# Fitting a helical minibinder to a copper chaperone

The binder covered a patch of a copper chaperone from a Chloroflexota bacterium where a cysteine-bearing loop, parts of two helices and a glycine-tyrosine-proline loop meet. A minibinder of 92 residues, it faced this surface with its first two helices.

Target sequence: MWSKTFKVVDICCNNCVQIVKYQVGQVDGVTGVEVDVRTKKVTVQWRTPATWQQIGSRLEESGYPPGPELL

Starting binder: SRRRIMSIIEEILNAAEALKQTRDPVLRADYRMAIRNAARRLLRALQEAGMSERAQERARELEVAARGLETPEGISRAQRAARRVRRQVESE

Co-folded model of the target and the binder:
Amino acid sequence: MWSKTFKVVDICCNNCVQIVKYQVGQVDGVTGVEVDVRTKKVTVQWRTPATWQQIGSRLEESGYPPGPELL
Amino acid sequence: SRRRIMSIIEEILNAAEALKQTRDPVLRADYRMAIRNAARRLLRALQEAGMSERAQERARELEVAARGLETPEGISRAQRAARRVRRQVESE
């Protein structure tokens, strides 16, 4: 199981949070999505068949591009 | 990208329709913020994709319309403005 935390600067409100959770959750293999609207940080947990490339592409195409990974 | 642009337009249209149908003032404020945020993101996406100045001008008109979301007429104006952006993008 993999995990990544990253910032999505375009998150502004609860509607944005719900869209991000929905879009990421559509990727088969995503097991968790946490979004903090205050800090704009998103944490995604996943397993096969999901990949980071699929998750990142979904976010970019929905208009919520992910920033660099936070360590 | 064209997919990103279309996704943002659909987000605006969906949020505007939800705003028309929602009475809860907390949800209404959230939808208004979402529409204004998406309008800013749309202009940026058009610029990043190198879309025409006409498409960008339609998106600026949408940003202006998004300032009037407190009335049903204002919401309808924003919906029409978003559809004008969509039509312009589809013509390119």

All structures and binding outcomes here were computed, not measured. Each mutant was made from, and compared with, the working design, meaning the best one up to that point. Residues belong to the binder unless marked as the target's.

## The cysteine loop and the helices nearby

The first mutant carried M33S in helix 2, where methionine had rested against target C12 and C13. Predicted affinity was far lower. No reliable binding arrangement emerged, suggesting that serine was too short and polar to replace methionine's flexible, nonpolar cover over the cysteines.

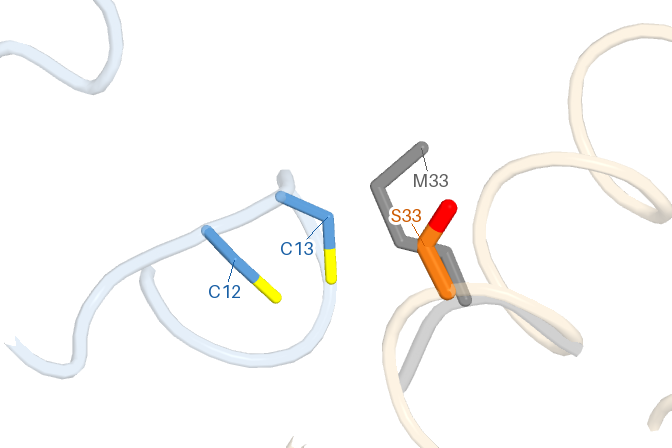
M33S beside target C12 and C13, with the old side chain gray, the new one orange and target residues blue. These views use one predicted model apiece and draw its polar contacts as dashes; the discussion ignores those that don't recur across predictions.

Next came S7F, Q47R and S91A. In helix 1, S7 had hydrogen-bonded to the backbone of target E61 and touched target S62; the other two had no lasting contact. The combination was expected to enhance affinity and became the working design. F7 lay against target Q23 and S62, while R47 and A91 stayed out of contact. Nonpolar packing may have outweighed the lost hydrogen bond, although S7F was not tested alone.

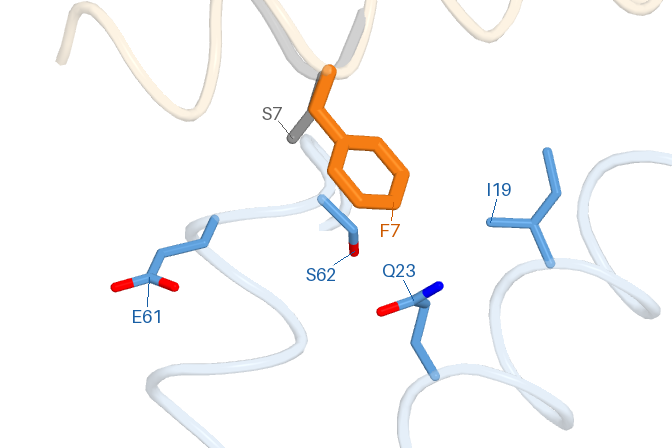
S7F with target I19, Q23, E61 and S62.

T22S, in a loop, and Q88E, in helix 4, replaced residues with no regular partner on the target. Predicted affinity was essentially unchanged, and neither edit was kept. The new residues also stayed clear of the interface.

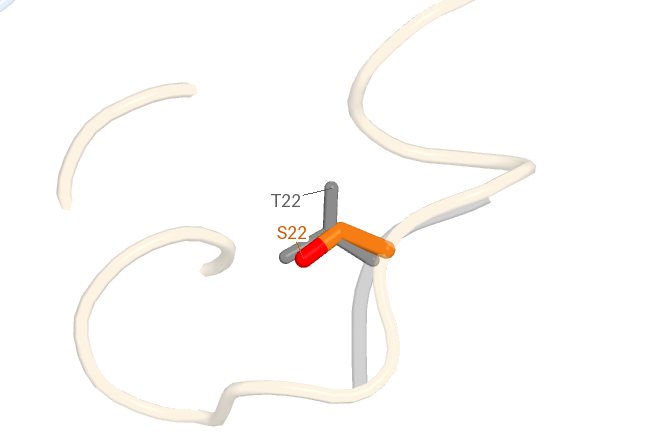
T22S, with no target residue near enough to draw.

D30L, M33E and R41H were combined along helix 2. D30 had touched target C13 and N14 and hydrogen-bonded to the backbone of target N14 and N15, while M33 had covered the cysteines. R41 had lain against target D10 and Y64, hydrogen-bonding to that tyrosine and the backbone of target G63. These edits were expected to reduce affinity greatly. The binder sat differently: L30 met target Q18, I19 and Y22, E33 grazed target N15, and H41 had no stable partner. Losing hydrogen bonds and nonpolar cover together probably undermined the original placement.

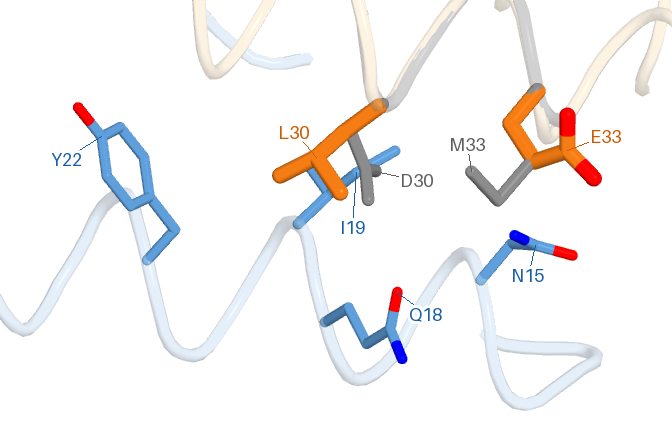
D30L and M33E near target N15, Q18, I19 and Y22, with the old binder overlaid on the new arrangement.

In helix 1, E17R and Q21R changed residues that had not engaged the target. Predicted affinity held about level, so the working design stood. Neither arginine found a partner, and the added positive charge apparently mattered little there.

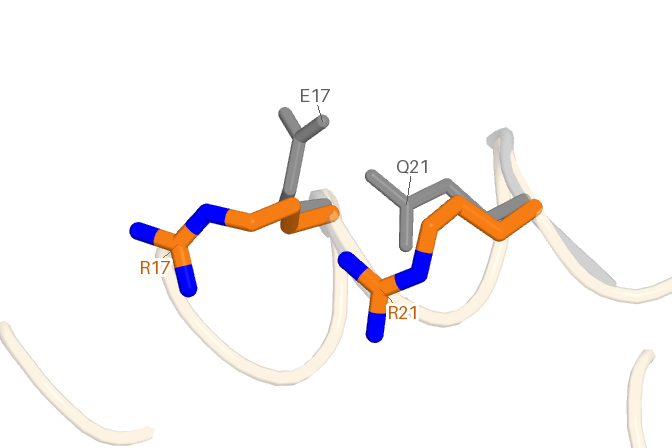
E17R and Q21R, with no target residue within drawing distance.

## Around target N15 and S62

A34S added a hydroxyl to a helix 2 residue that had touched target N15. Predicted affinity was higher, and the edit was carried forward. S34 kept the contact and added a hydrogen bond to that asparagine, whose polar groups plausibly suited a small hydroxyl. Elsewhere, R4 gained a salt bridge with target E60, which may also have contributed.

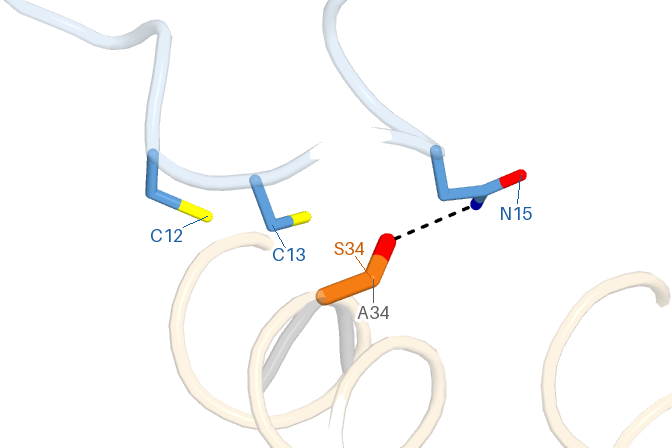
A34S with target C12, C13 and N15.

Another mutant combined R4K, F7H and E11K in helix 1. R4 had paired with target E60 and touched target G63, and F7 had met target Q23 and S62. E11 had rested on target I19 and Y64, hydrogen-bonding to the latter. Predicted affinity was much lower, and the complex could not be modelled with confidence. Reversing the charge at position 11 removed a hydrogen-bond acceptor, a plausible cause that could not be separated from the other edits.

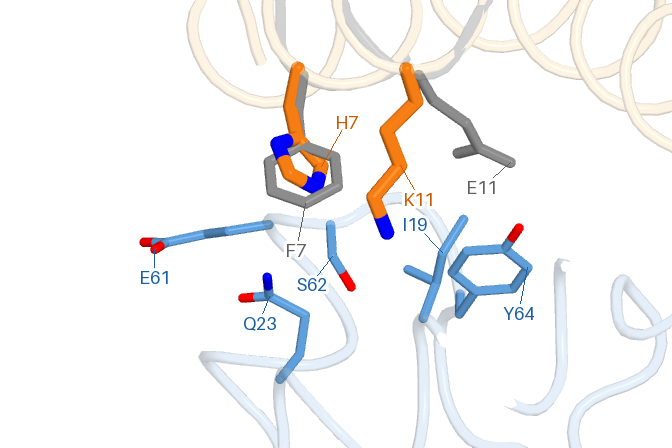
E11K and F7H, overlaid on the earlier design's arrangement, with target I19, Q23, E61, S62 and Y64.

M6D and F7A altered neighbors in helix 1: M6 had made no persistent contact, whereas F7 had leaned on target Q23 and S62. The pair was expected to enhance affinity, and both entered the working design. A7 retained the contact with target S62, and D6 made none. An aromatic ring was evidently unnecessary. Position 7 may simply favor nonpolar side chains, but the contacts did not explain the gain, and either edit could have supplied it.

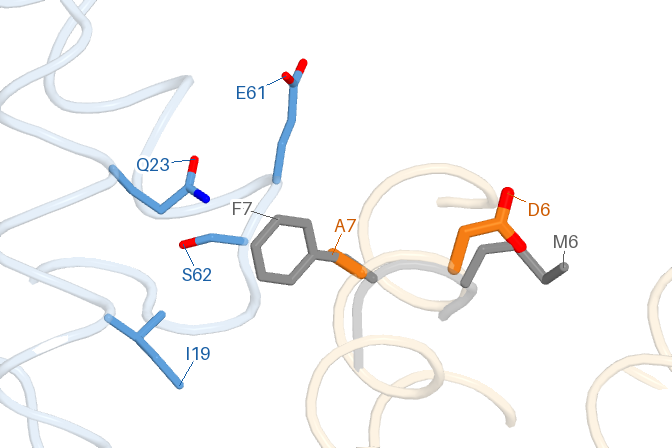
F7A and M6D with target I19, Q23, E61 and S62.

## Target D10 and the loop around Y64

N37D turned an amide in helix 2 into a carboxylate. N37 had hydrogen-bonded to the backbone of target D10 and touched target C12. The result was a far lower predicted affinity. D37 still reached the cysteine, but the hydrogen bond was gone. Despite its similar shape, aspartate cannot donate to a backbone carbonyl, and its charge was probably unwelcome beside target D10.

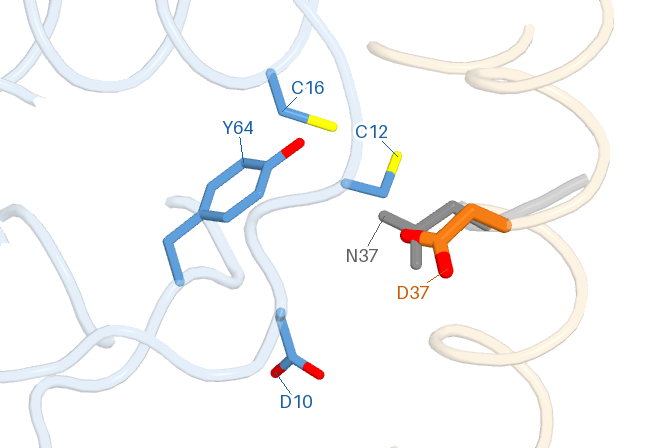
N37D among target D10, C12, C16 and Y64.

R4L replaced an arginine that, in this working design, hydrogen-bonded to the backbone of target E60 and touched target G63. The edit was expected to reduce affinity. Leucine only brushed target E60 through G63, and A7 and I8 lost their respective contacts with target S62 and G63, although R41 gained a hydrogen bond to the backbone of target S62. Arginine's long, polar reach may have held this end of helix 1 in place.

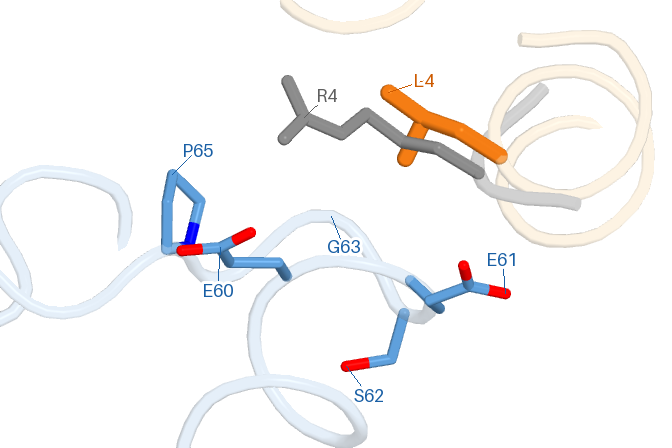
R4L with target E60, E61, S62, G63 and P65.

G68R placed a long side chain at a loop position that had lacked steady contact with the target. Predicted affinity hardly moved, and glycine was retained. The arginine likewise formed no lasting interaction.

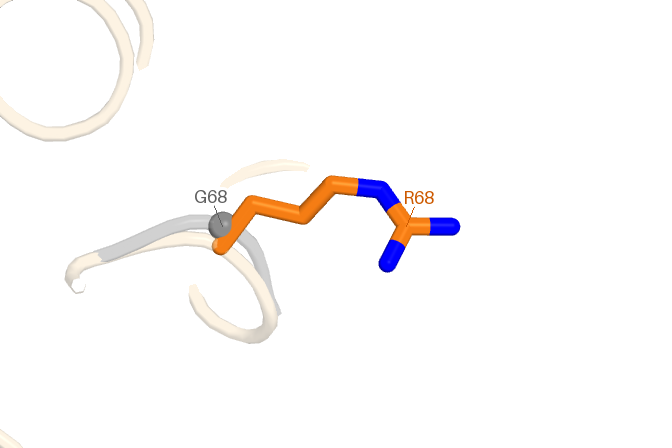
G68R, with no target residue close enough to show.

E11D shortened the helix 1 side chain that had touched target I19 and both contacted and hydrogen-bonded to target Y64. Predicted affinity was lower. D11 kept only the contact with target I19. Since the charge was preserved, glutamate's extra length was probably what allowed it to reach the tyrosine.

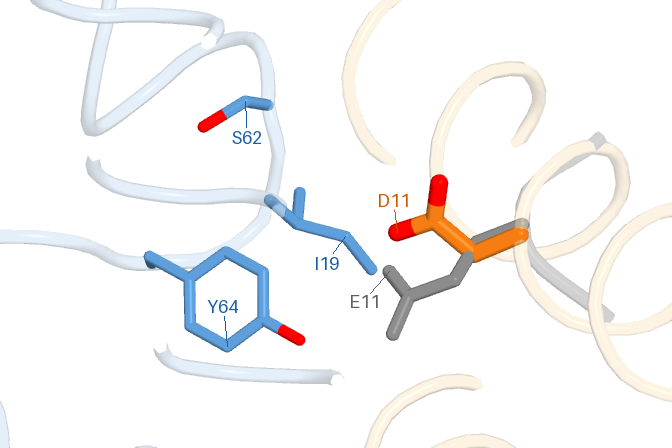
E11D with target I19, S62 and Y64.

D30M, S34V and R41H came together in helix 2. D30 had hydrogen-bonded to the backbone of target N14 and N15, S34 to target N15, and R41 to target G63 and Y64. This mutant was expected to reduce affinity sharply. It had no dependable placement on the target, perhaps because methionine and valine could not reproduce those bonds and histidine lacked arginine's reach. No single edit could be blamed.

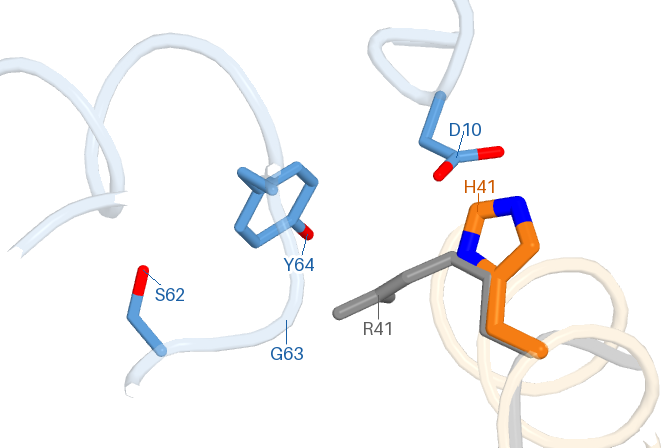
R41H, overlaid on the earlier design's arrangement, with target D10, S62, G63 and Y64.

## The acidic residues facing the binder's arginines

R3L, R4H and R44Y each replaced an arginine. In the working design, R3 formed a salt bridge with target E61, R4 bonded to the backbone of target E60, and R44 in helix 2 paired with target D10. Predicted affinity was far lower. L3 scarcely reached target E61, H4 touched only target G63, and Y44 had no consistent contact. The loss of positive charge opposite an acidic surface was a likely reason.

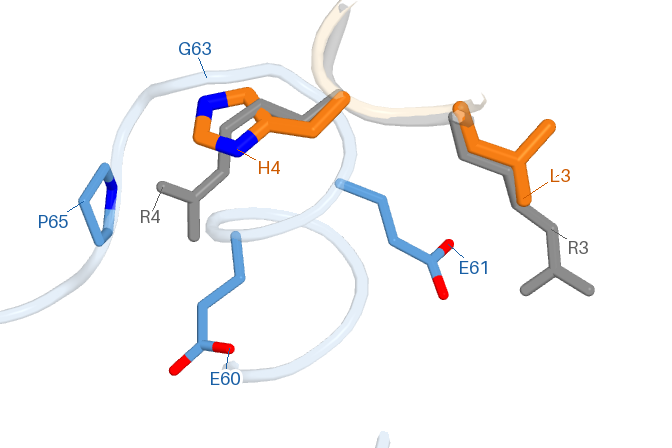
R4H and R3L with target E60, E61, G63 and P65.

R4Y and R41S changed both interface helices, at residues that had hydrogen-bonded to the target backbone at E60 and G63, respectively; R41 had also engaged target D10 and Y64. Together they were expected to reduce affinity severely. No convincing complex was predicted. Presumably neither a rigid ring nor a short hydroxyl could stand in for arginine, though their separate effects were unknown.

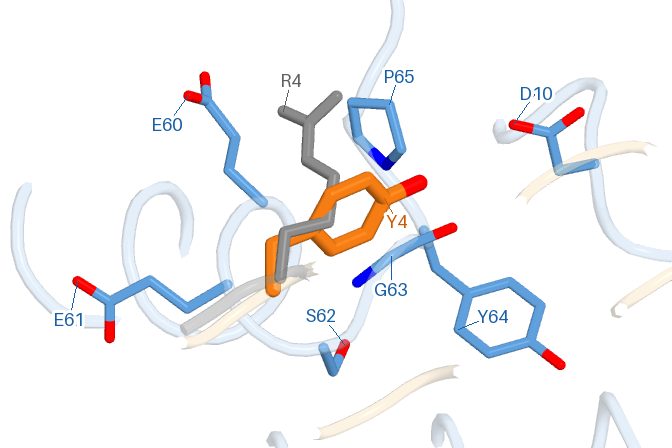
R4Y, overlaid on the earlier design's arrangement, with target D10 and E60 through P65.

R3K, R4I and R41K altered the arginines that had bonded to target E61, E60, and G63 and Y64, respectively. Predicted affinity came out lower. K3 touched target E61 without a salt bridge, I4 met target E60 and E61 without a hydrogen bond, and I8 lost contact with target G63. K41 kept its contact with target D10 and its bond to target G63, but lost target Y64. Lysine thus seemed a partial substitute, lacking arginine's broad, forked tip, although R4I might have accounted for much of the decline.

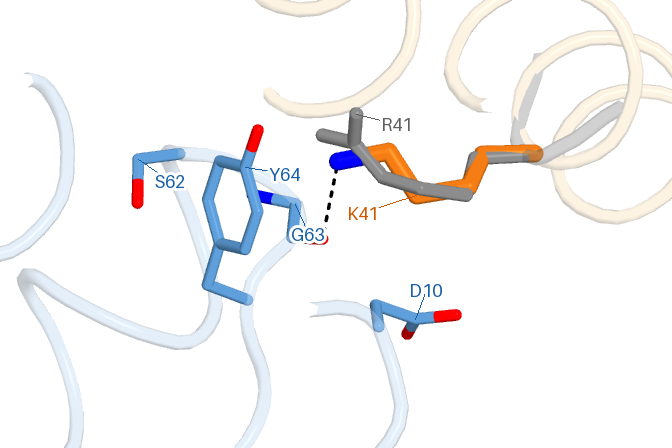
R41K with target D10, S62, G63 and Y64.

## The interface as a whole

The best design overall arose from the M6D and F7A mutant. Relative to the start, it carried M6D, S7A, A34S, Q47R and S91A, with a confidently modelled interface and far higher predicted affinity.

Final binder: SRRRIDAIIEEILNAAEALKQTRDPVLRADYRMSIRNAARRLLRALREAGMSERAQERARELEVAARGLETPEGISRAQRAARRVRRQVEAE

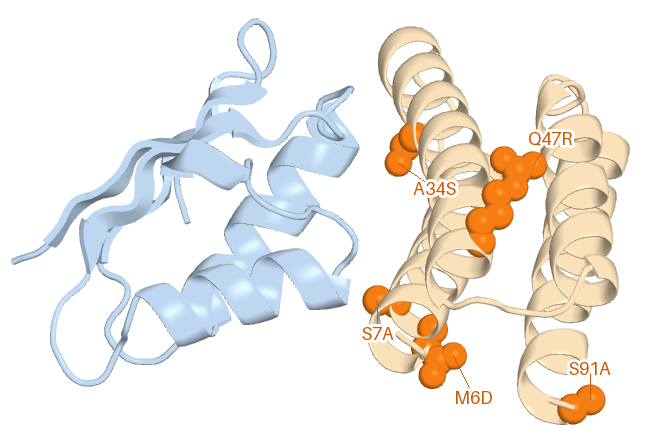
The final complex, with the target pale blue, the binder pale orange and side chains that differ from the start as orange spheres.

On helix 1, the predictions favored arginines at positions 3 and 4 facing target E61 and E60, nonpolar A7 and I8 against target S62 and G63, and a glutamate at position 11 long enough to reach target Y64.

On helix 2, they favored M33 over the target's cysteines, a small hydroxyl at position 34 beside target N15, and a neutral hydrogen-bond donor at position 37. Y31, never varied, also touched target N15. D30 and R41 bonded to the target backbone and R44 paired with target D10, though support for these, as for R3 and A7, came only from combined edits.

The predictions disfavored shortening M33 or E11, placing an acid at position 37, and replacing the interface arginines, while mutants edited only outside the interface made little difference. Against this surface, similar shape or charge was not enough: the favored side chains also had the reach and hydrogen-bonding groups to meet their partners.